Biochemist: The target is a peptidase S9 prolyl oligopeptidase catalytic domain-containing protein from Bacteroidota, possibly just one domain of it: MGLLVFSQAGWIIPLATNQNPVIDFFVLYSGAVIPAREQLRFQFFTNGKKDFWDKHTEADARQHVANDPDRYQFTNTDPMTPLKTITTPGLWLFGSKDIQIPVGLSIEHLNALKAQGKPFEYCLFPLLDHNTSLSASSEPSTIALNWIKSRSKKKHKEPLDKVS

The starting design is a 74-residue minibinder: SLEEEFRRLVEDIRELRRAFEAAVSDDLDPLRARLEERDGDPEAAEKRVEKLRDAFFSDFDVYVFGDGSVILVR

Predicted structure:
């Protein structure tokens, strides 16, 4: 069984996957890989401004999230906790213009998990924002479908690299 | 059975979502109070918190891929 999910599901689906071994893979459209507290600090800083990245750097956003002058005391649900435990393949799809989730921080966390051997992949779309699933471009859906098909082949066949 | 595993998955997702949304919602009242104190404008504080809520609590759809089929779970 495979899951295809969006945004808020970034905190929920890793937990559900850890509890449900029947899940063979998942695809996350614009799903953050940071604690909920840091997400809310980021959303508060960007304030829905579509030109945010024209005026701010990744470093600016990271400094605000870390230093949060308003010191919000949110519940700190962290997708990293279940992601460190599961071995289920996952694909994240991100828009570079996203002002709702901190894509750079999410990719950094995914790269750390990949370095630990996790079967996690991501794709970054330079022209897209948070709405990666409903864009006029079919590219994200095509990549997601091809990735899903490759999971079915791996499930029924030996790894290609071991024969050589 | 696969049907029993699917039902368990749907129940787990809904419970996890409900718990997560409740925890975040409980945190927004203290935020509103702090913004009111900081800025002295209760209406602006309420609008800012509601904007944050709407951005964070978007629609939640799950597409479950089976053997050649796709099922939408809400």
């Amino acid at each position: 069984m495979g899951l295809l999910v969006f945004s808020q599901a970034g905190w929920i689906i890793p937990l559900a996957t850890n509890q449900n071994p029947v899940i063979d893979f998942f695809v996350l459209y614009s799903g953050a890989v940071i604690p909920a507290r840091e997400q809310l600090r980021f959303q508060f800083f960007t304030n829905g401004k579509k030109d945010f990245w024209d005026k701010h750097t990744e470093a600016d956003a990271r400094q605000h999230v870390a230093n949060d002058p308003d010191r919000y005391q949110f519940t700190n649900t962290d997708p990293m906790t279940p992601l460190k435990t599961i071995t289920t393949p996952g694909l994240w799809l991100f828009g570079s213009k996203d002002i709702q989730i901190p894509v750079g921080l999410s990719i950094e966390h995914l790269n750390a998990l990949k370095a630990q051997g996790k079967p996690f992949e991501y794709c970054l779309f330079p022209l897209l924002d948070h709405n990666t699933s409903l864009s006029a471009s079919s590219e994200p859906s095509t990549i997601a479908l091809n990735w899903i098909k490759s999971r079915s082949k791996k499930k029924h066949k030996e790894p290609l690299d071991k024969v050589s | 059975s696969l049907e029993e595993e699917f039902r368990r998955l749907v129940e787990d997702i809904r419970e996890l979502r409900r718990a997560f949304e409740a925890a975040v919602s409980d945190d927004l009242d203290p935020l509103r109070a702090r913004l009111e104190e900081r800025d002295g404008d209760p209406e602006a504080a309420e609008k800012r918190v509601e904007k944050l809520r709407d951005a964070f609590f978007s629609d939640f759809d799950v597409y479950v891929f089976g053997d050649g089929s796709v099922i939408l779970v809400r």

How does it sit?

Structural biologist: Its two helices lie across a largely helical surface and neighbouring loops, including the target's Trp11, Ile12, Leu40 and Phe44. A binder strand pairs with the target's first strand at Gly2 and Leu4. All the structures and outcomes here are computed, not measured.

Biochemist: Binder Ile13 packs on the target's own Ile13, and Leu52 on its Leu40 and Gln43. How would you describe the impact of isoleucine 13 to threonine with leucine 52 to asparagine?

Structural biologist: Strongly negative, the prediction says. The mutant has no reliable docked position. Both substitutions put polar groups into greasy contacts, a plausible cause, though their effects can't be separated.

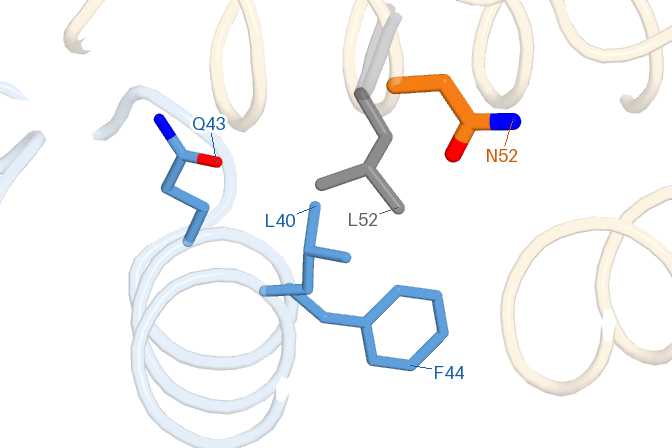
Leucine 52 to asparagine, overlaid on the earlier pose near Leu40, Gln43 and Phe44, with the old side chain gray, the new orange and target residues blue. Each close-up shows one of several predicted models, with close polar atoms joined by dashes; a bond that most other predictions lack is treated as absent in the text.

Biochemist: Binder Val24, in the first helix, grazes the target's Leu40. Should I expect valine 24 to isoleucine to leave binding intact, or change it?

Structural biologist: Expect a change for the better. Ile24 packs on the target's Phe74, probably because the extra carbon lets it reach the ring. This becomes the running best.

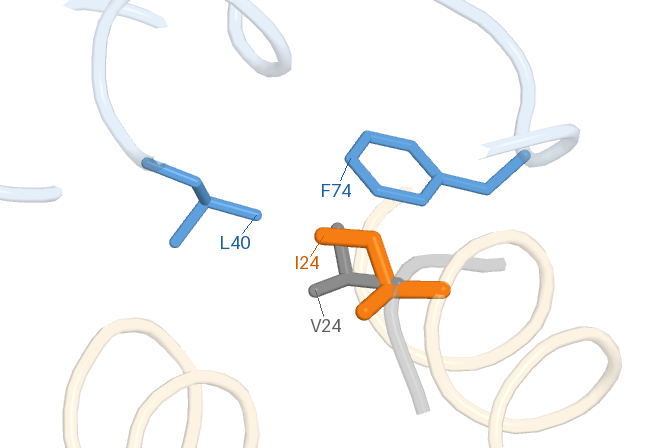
Valine 24 to isoleucine, with target Leu40 and Phe74.

Biochemist: Binder Asp12 hydrogen-bonds to the target's Asn20, while Arg34 bonds to its Arg71 backbone and touches Gln73. Evaluate aspartate 12 to leucine with arginine 34 to tryptophan.

Structural biologist: Predicted affinity falls sharply, and no dependable pose emerges. Trading polar partners for hydrophobic bulk may be the trouble, at either site or both.

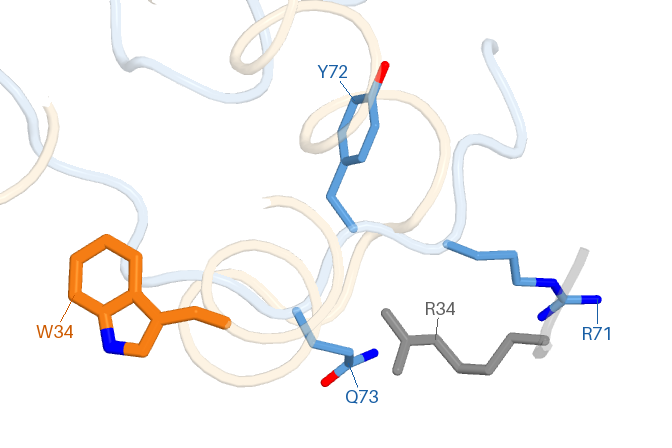
Arginine 34 to tryptophan, overlaid on the earlier pose near target Arg71, Tyr72 and Gln73.

Biochemist: Binder Ala55, in the second helix, only brushes the target's Leu40 and Gln43. Can I order alanine 55 to arginine without worrying about losing binding?

Structural biologist: Yes, predicted binding holds steady. Arg55 hydrogen-bonds to the target's Ser7 and packs on Trp11 and Gln43, but the cost of confining a flexible, charged side chain may cancel the gain. It isn't kept.

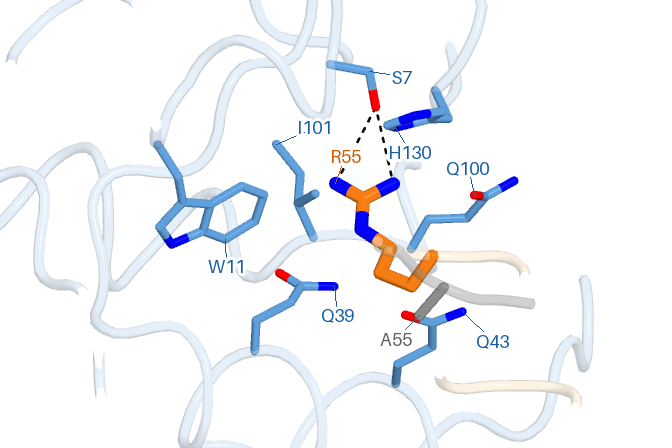
Alanine 55 to arginine, with target Ser7, Trp11, Gln43 and their neighbours.

Biochemist: Take alanine 55 to arginine again, adding glycine 66 to valine at a strand position with no lasting target contact. Does the pair favour binding or disfavour it?

Structural biologist: Favours it, in the model. Val66 packs on the target's Met1, and Arg55 hydrogen-bonds to its Ser7 and Gln100. Since arginine alone is neutral, valine probably makes the difference, perhaps with arginine's help; it also suits a strand better than glycine. Both join Ile24 in the running best.

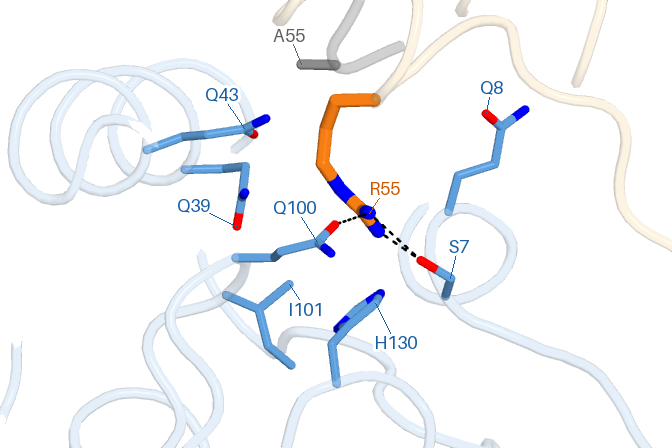
Alanine 55 to arginine in the double mutant, with target Ser7, Gln43, Gln100 and their neighbours.

Biochemist: Binder Glu5 rests on the target's Val22. I only have budget for improvements. Does glutamate 5 to glutamine qualify?

Structural biologist: It doesn't; computed binding is flat. Gln5 rests on Val22 too, so the charge seems dispensable.

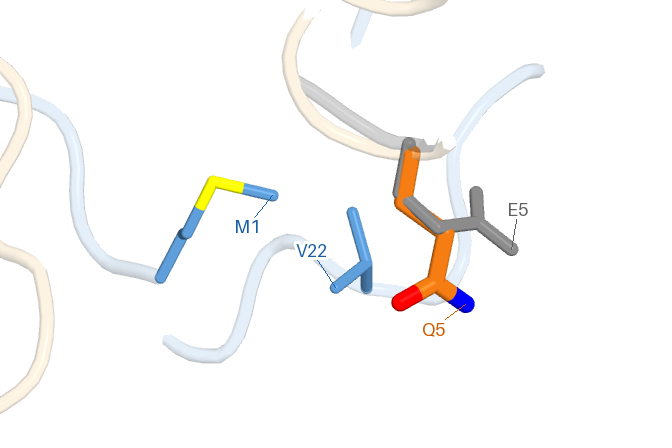
Glutamate 5 to glutamine, with target Met1 and Val22.

Biochemist: Binder Asp27 bonds to the target's Gln73 backbone and packs on Gln73 and Phe74; loop residue Ser58 skims its Gln8. What is the impact of aspartate 27 to serine with serine 58 to arginine?

Structural biologist: Negative, by the prediction. Ser27 keeps the bond and the Phe74 contact but stops packing on Gln73, while Arg58 makes a backbone hydrogen bond with Gln8. Binder Arg55 also leaves the target's Gln43. Thinner packing may contribute, but neither substitution can be singled out.

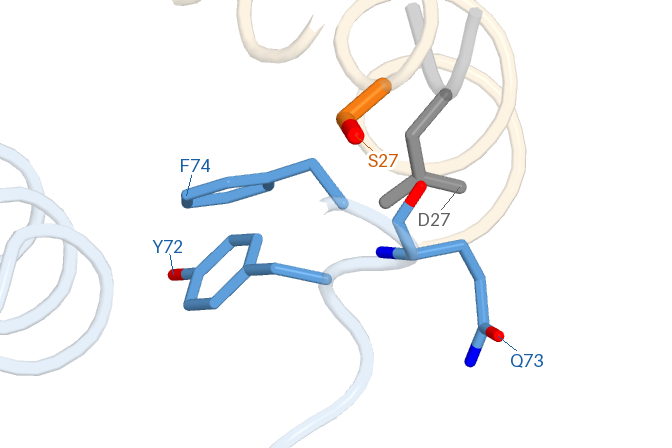
Aspartate 27 to serine, with target Tyr72, Gln73 and Phe74.

Biochemist: Binder Arg34 packs on the target's Arg71 and bonds to its backbone, and Phe57 hardly reaches its Gln8. Would arginine 34 to valine with phenylalanine 57 to asparagine leave binding intact?

Structural biologist: No, it is predicted to weaken. The binder docks differently, with Val34 on the target's Gln43 and Gln100, and Asn57 making no consistent contact. Losing either the arginine's bond or the aromatic ring could be responsible.

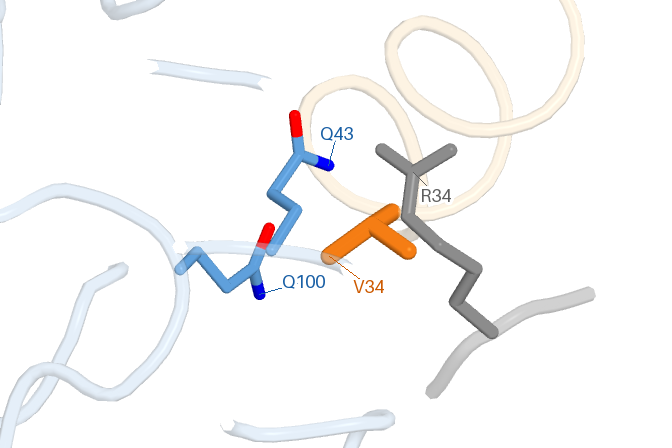
Arginine 34 to valine, with the old binder overlaid on the new pose near target Gln43 and Gln100.

Biochemist: Evaluate phenylalanine 57 to tyrosine alone, at that same marginal contact with the target's Gln8.

Structural biologist: Modelled affinity drops steeply. Tyr57 is just as marginal, and although binder Arg55 loses its bond to the target's Gln100, the contacts don't explain so large an effect. Perhaps the binder's own packing needs a wholly nonpolar ring there.

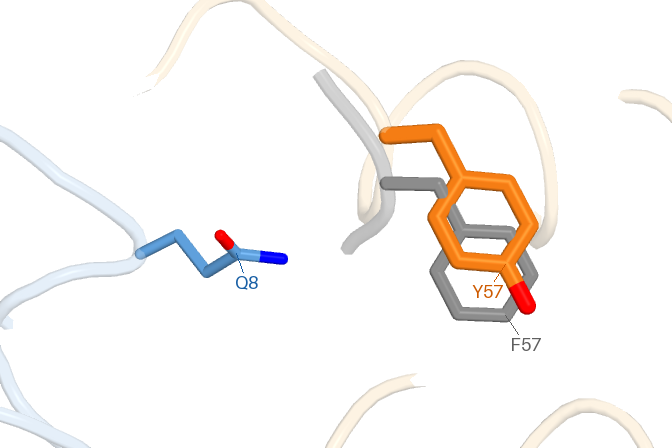
Phenylalanine 57 to tyrosine, with target Gln8.

Biochemist: Val64, in the binder's strand, packs on the target's Met1 and Leu3. Is valine 64 to threonine safe to order?

Structural biologist: No, predicted binding is far weaker. Thr64 keeps Leu3, but both it and binder Leu2 lose Met1. Threonine has nearly valine's shape, so its hydroxyl is probably unwelcome in this hydrophobic cluster.

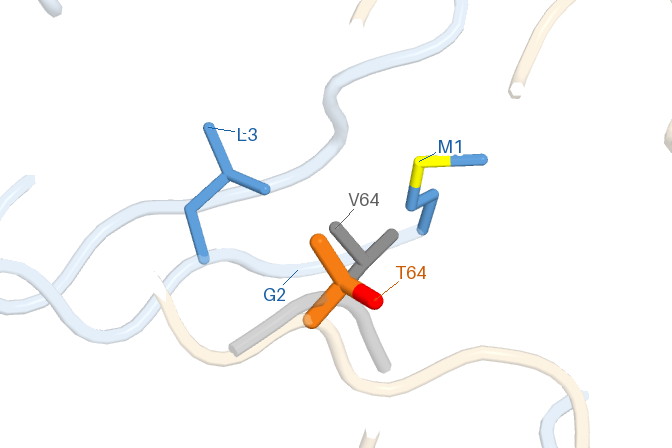
Valine 64 to threonine, with target Met1, Gly2 and Leu3.

Biochemist: Binder Leu16 lies on the target's Leu15 and Ala16, and Phe60 on its Gln8, Ala9 and Ile12. Does leucine 16 to phenylalanine with phenylalanine 60 to leucine favour binding?

Structural biologist: The prediction leans neither way. Both keep their partners, and Phe16 adds the target's Gln19. These sites seem to accept either hydrophobic shape, unless opposing effects cancel.

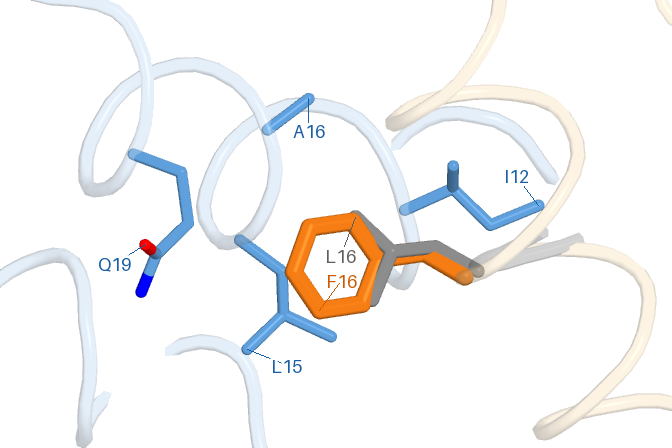
Leucine 16 to phenylalanine, with target Ile12, Leu15, Ala16 and Gln19.

Biochemist: Back to binder Asp27, against the target's Gln73 and Phe74. Does aspartate 27 to asparagine earn a place in my budget?

Structural biologist: No, computed binding stays level. Asn27 preserves the packing and the bond to the Gln73 backbone, suggesting that neither needs a negative charge.

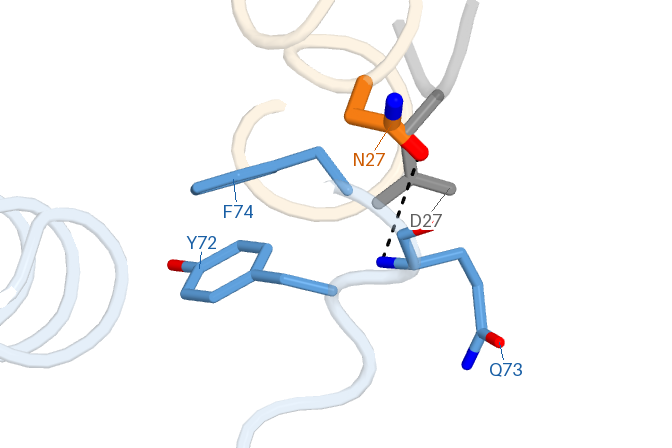
Aspartate 27 to asparagine, with target Tyr72, Gln73 and Phe74.

Biochemist: Binder Leu31 packs on the target's Tyr72. Tyr63 pairs backbones with its Leu4 and covers Leu4 and Phe6. How would you describe leucine 31 to tyrosine with tyrosine 63 to aspartate?

Structural biologist: Very damaging to predicted binding. The binder shifts, Tyr31 lands on the target's Phe44, and Asp63 loses its hold on the target strand. Aspartate suits neither strands nor greasy surfaces, which makes it a suspect, but Tyr31 may share the blame.

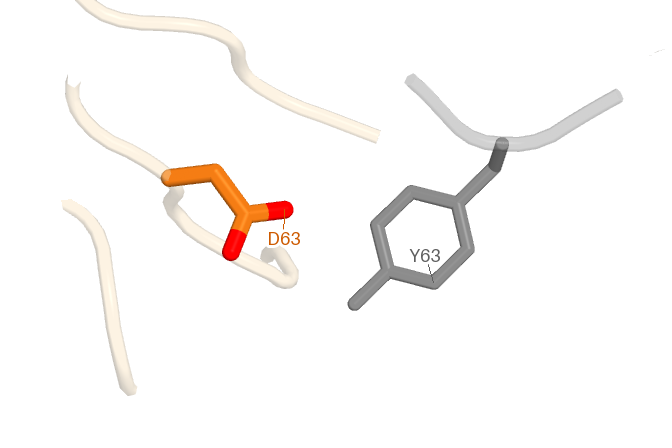
Tyrosine 63 to aspartate, with the old binder overlaid on the new pose and no target residue near enough to draw.

Biochemist: Binder Val62 packs on the target's Val5, next to Tyr63 on its Leu4 and Phe6. Should I expect valine 62 to serine with tyrosine 63 to valine to change binding?

Structural biologist: Yes, expect it to get much worse. Val63 keeps the backbone pairing and both partners, while Ser62 only grazes the target strand. The pair probably buries too little hydrophobic surface, and pairing alone appears insufficient.

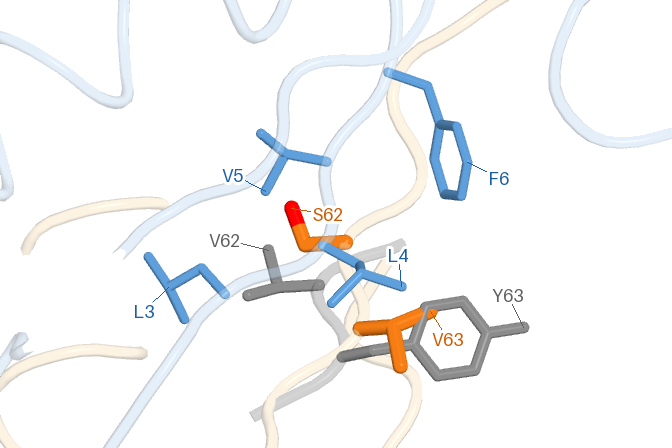
Valine 62 to serine and tyrosine 63 to valine, with target Leu3, Leu4, Val5 and Phe6.

Biochemist: Evaluate leucine 31 to methionine, where the binder meets the target's Tyr72.

Structural biologist: No discernible effect on predicted affinity. Met31 keeps Tyr72 and also reaches the target's Leu40, apparently an equivalent hydrophobic fit.

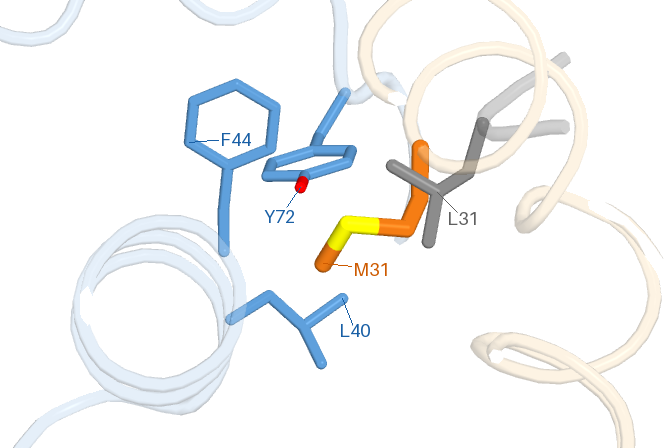
Leucine 31 to methionine, with the old binder overlaid on the new pose near target Leu40, Phe44 and Tyr72.

Biochemist: Binder Leu16 still sits on the target's Leu15 and Ala16, and Asp27 on its Gln73 and Phe74. Can I order leucine 16 to tyrosine with aspartate 27 to isoleucine without losing binding?

Structural biologist: Yes, modelled binding is about unchanged. Tyr16 adds the target's Gln19, and Ile27 gives up the hydrogen bond to pack on its Leu40, Tyr72 and Phe74. Binder Arg34 gains a salt bridge to the target's Asp68, while Ile24 and Leu31 lose their aromatic partners. The gains and losses may balance.

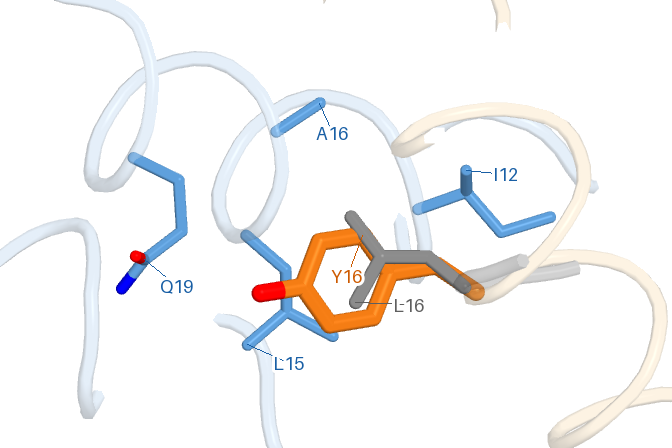
Leucine 16 to tyrosine, with target Ile12, Leu15, Ala16 and Gln19.

Biochemist: Binder Arg48, in the second helix, lies against the target's Phe44. Does arginine 48 to alanine favour binding or disfavour it?

Structural biologist: Disfavours it heavily, as computed. The binder adopts another pose, with Ala48 by the target's Leu134. Arginine's long side chain probably helps seat the helix on Phe44, which a methyl group can't do.

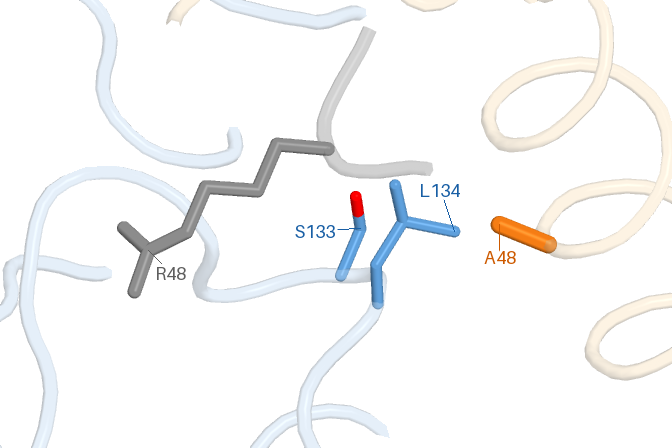
Arginine 48 to alanine, with the old binder overlaid on the new pose near target Ser133 and Leu134.

Biochemist: Which design is best overall?

Structural biologist: The one carrying valine 24 to isoleucine, alanine 55 to arginine and glycine 66 to valine. It is predicted to bind far better than the start, with a confidently modelled interface: SLEEEFRRLVEDIRELRRAFEAAISDDLDPLRARLEERDGDPEAAEKRVEKLRDRFFSDFDVYVFVDGSVILVR

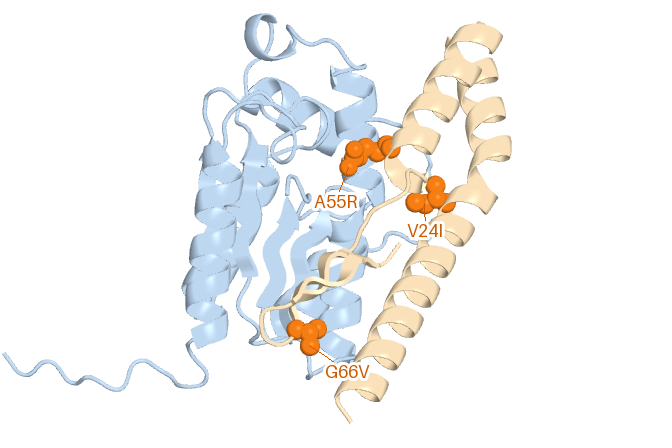
The final complex, with the target pale blue, the binder pale orange and the side chains that differ from the start as orange spheres.

Biochemist: So what does this target want from a binder?

Structural biologist: The predictions favour a hydrophobic strand paired with the target's first strand, with Val62, Tyr63, Val64, Phe65 and Val66 covering its Met1 through Phe6. On the helices, they favour isoleucine at 24 for the target's Phe74 and arginine at 48 for its Phe44. Binder Phe20 and Phe56 pack around the target's Trp11, though neither is varied here. Arg55 reaches the target's Ser7 and Gln100, but shows a benefit only alongside Val66.

Binder positions 5, 16, 27, 31 and 60 allow some latitude, without predicted gain. Keep Phe57, despite its slight contact, and avoid a polar side chain at 64 or a stub at 48. On evidence from double mutants only, also be wary of polar residues at 13, 52, 62 and 63, and of hydrophobic replacements for Asp12 and Arg34.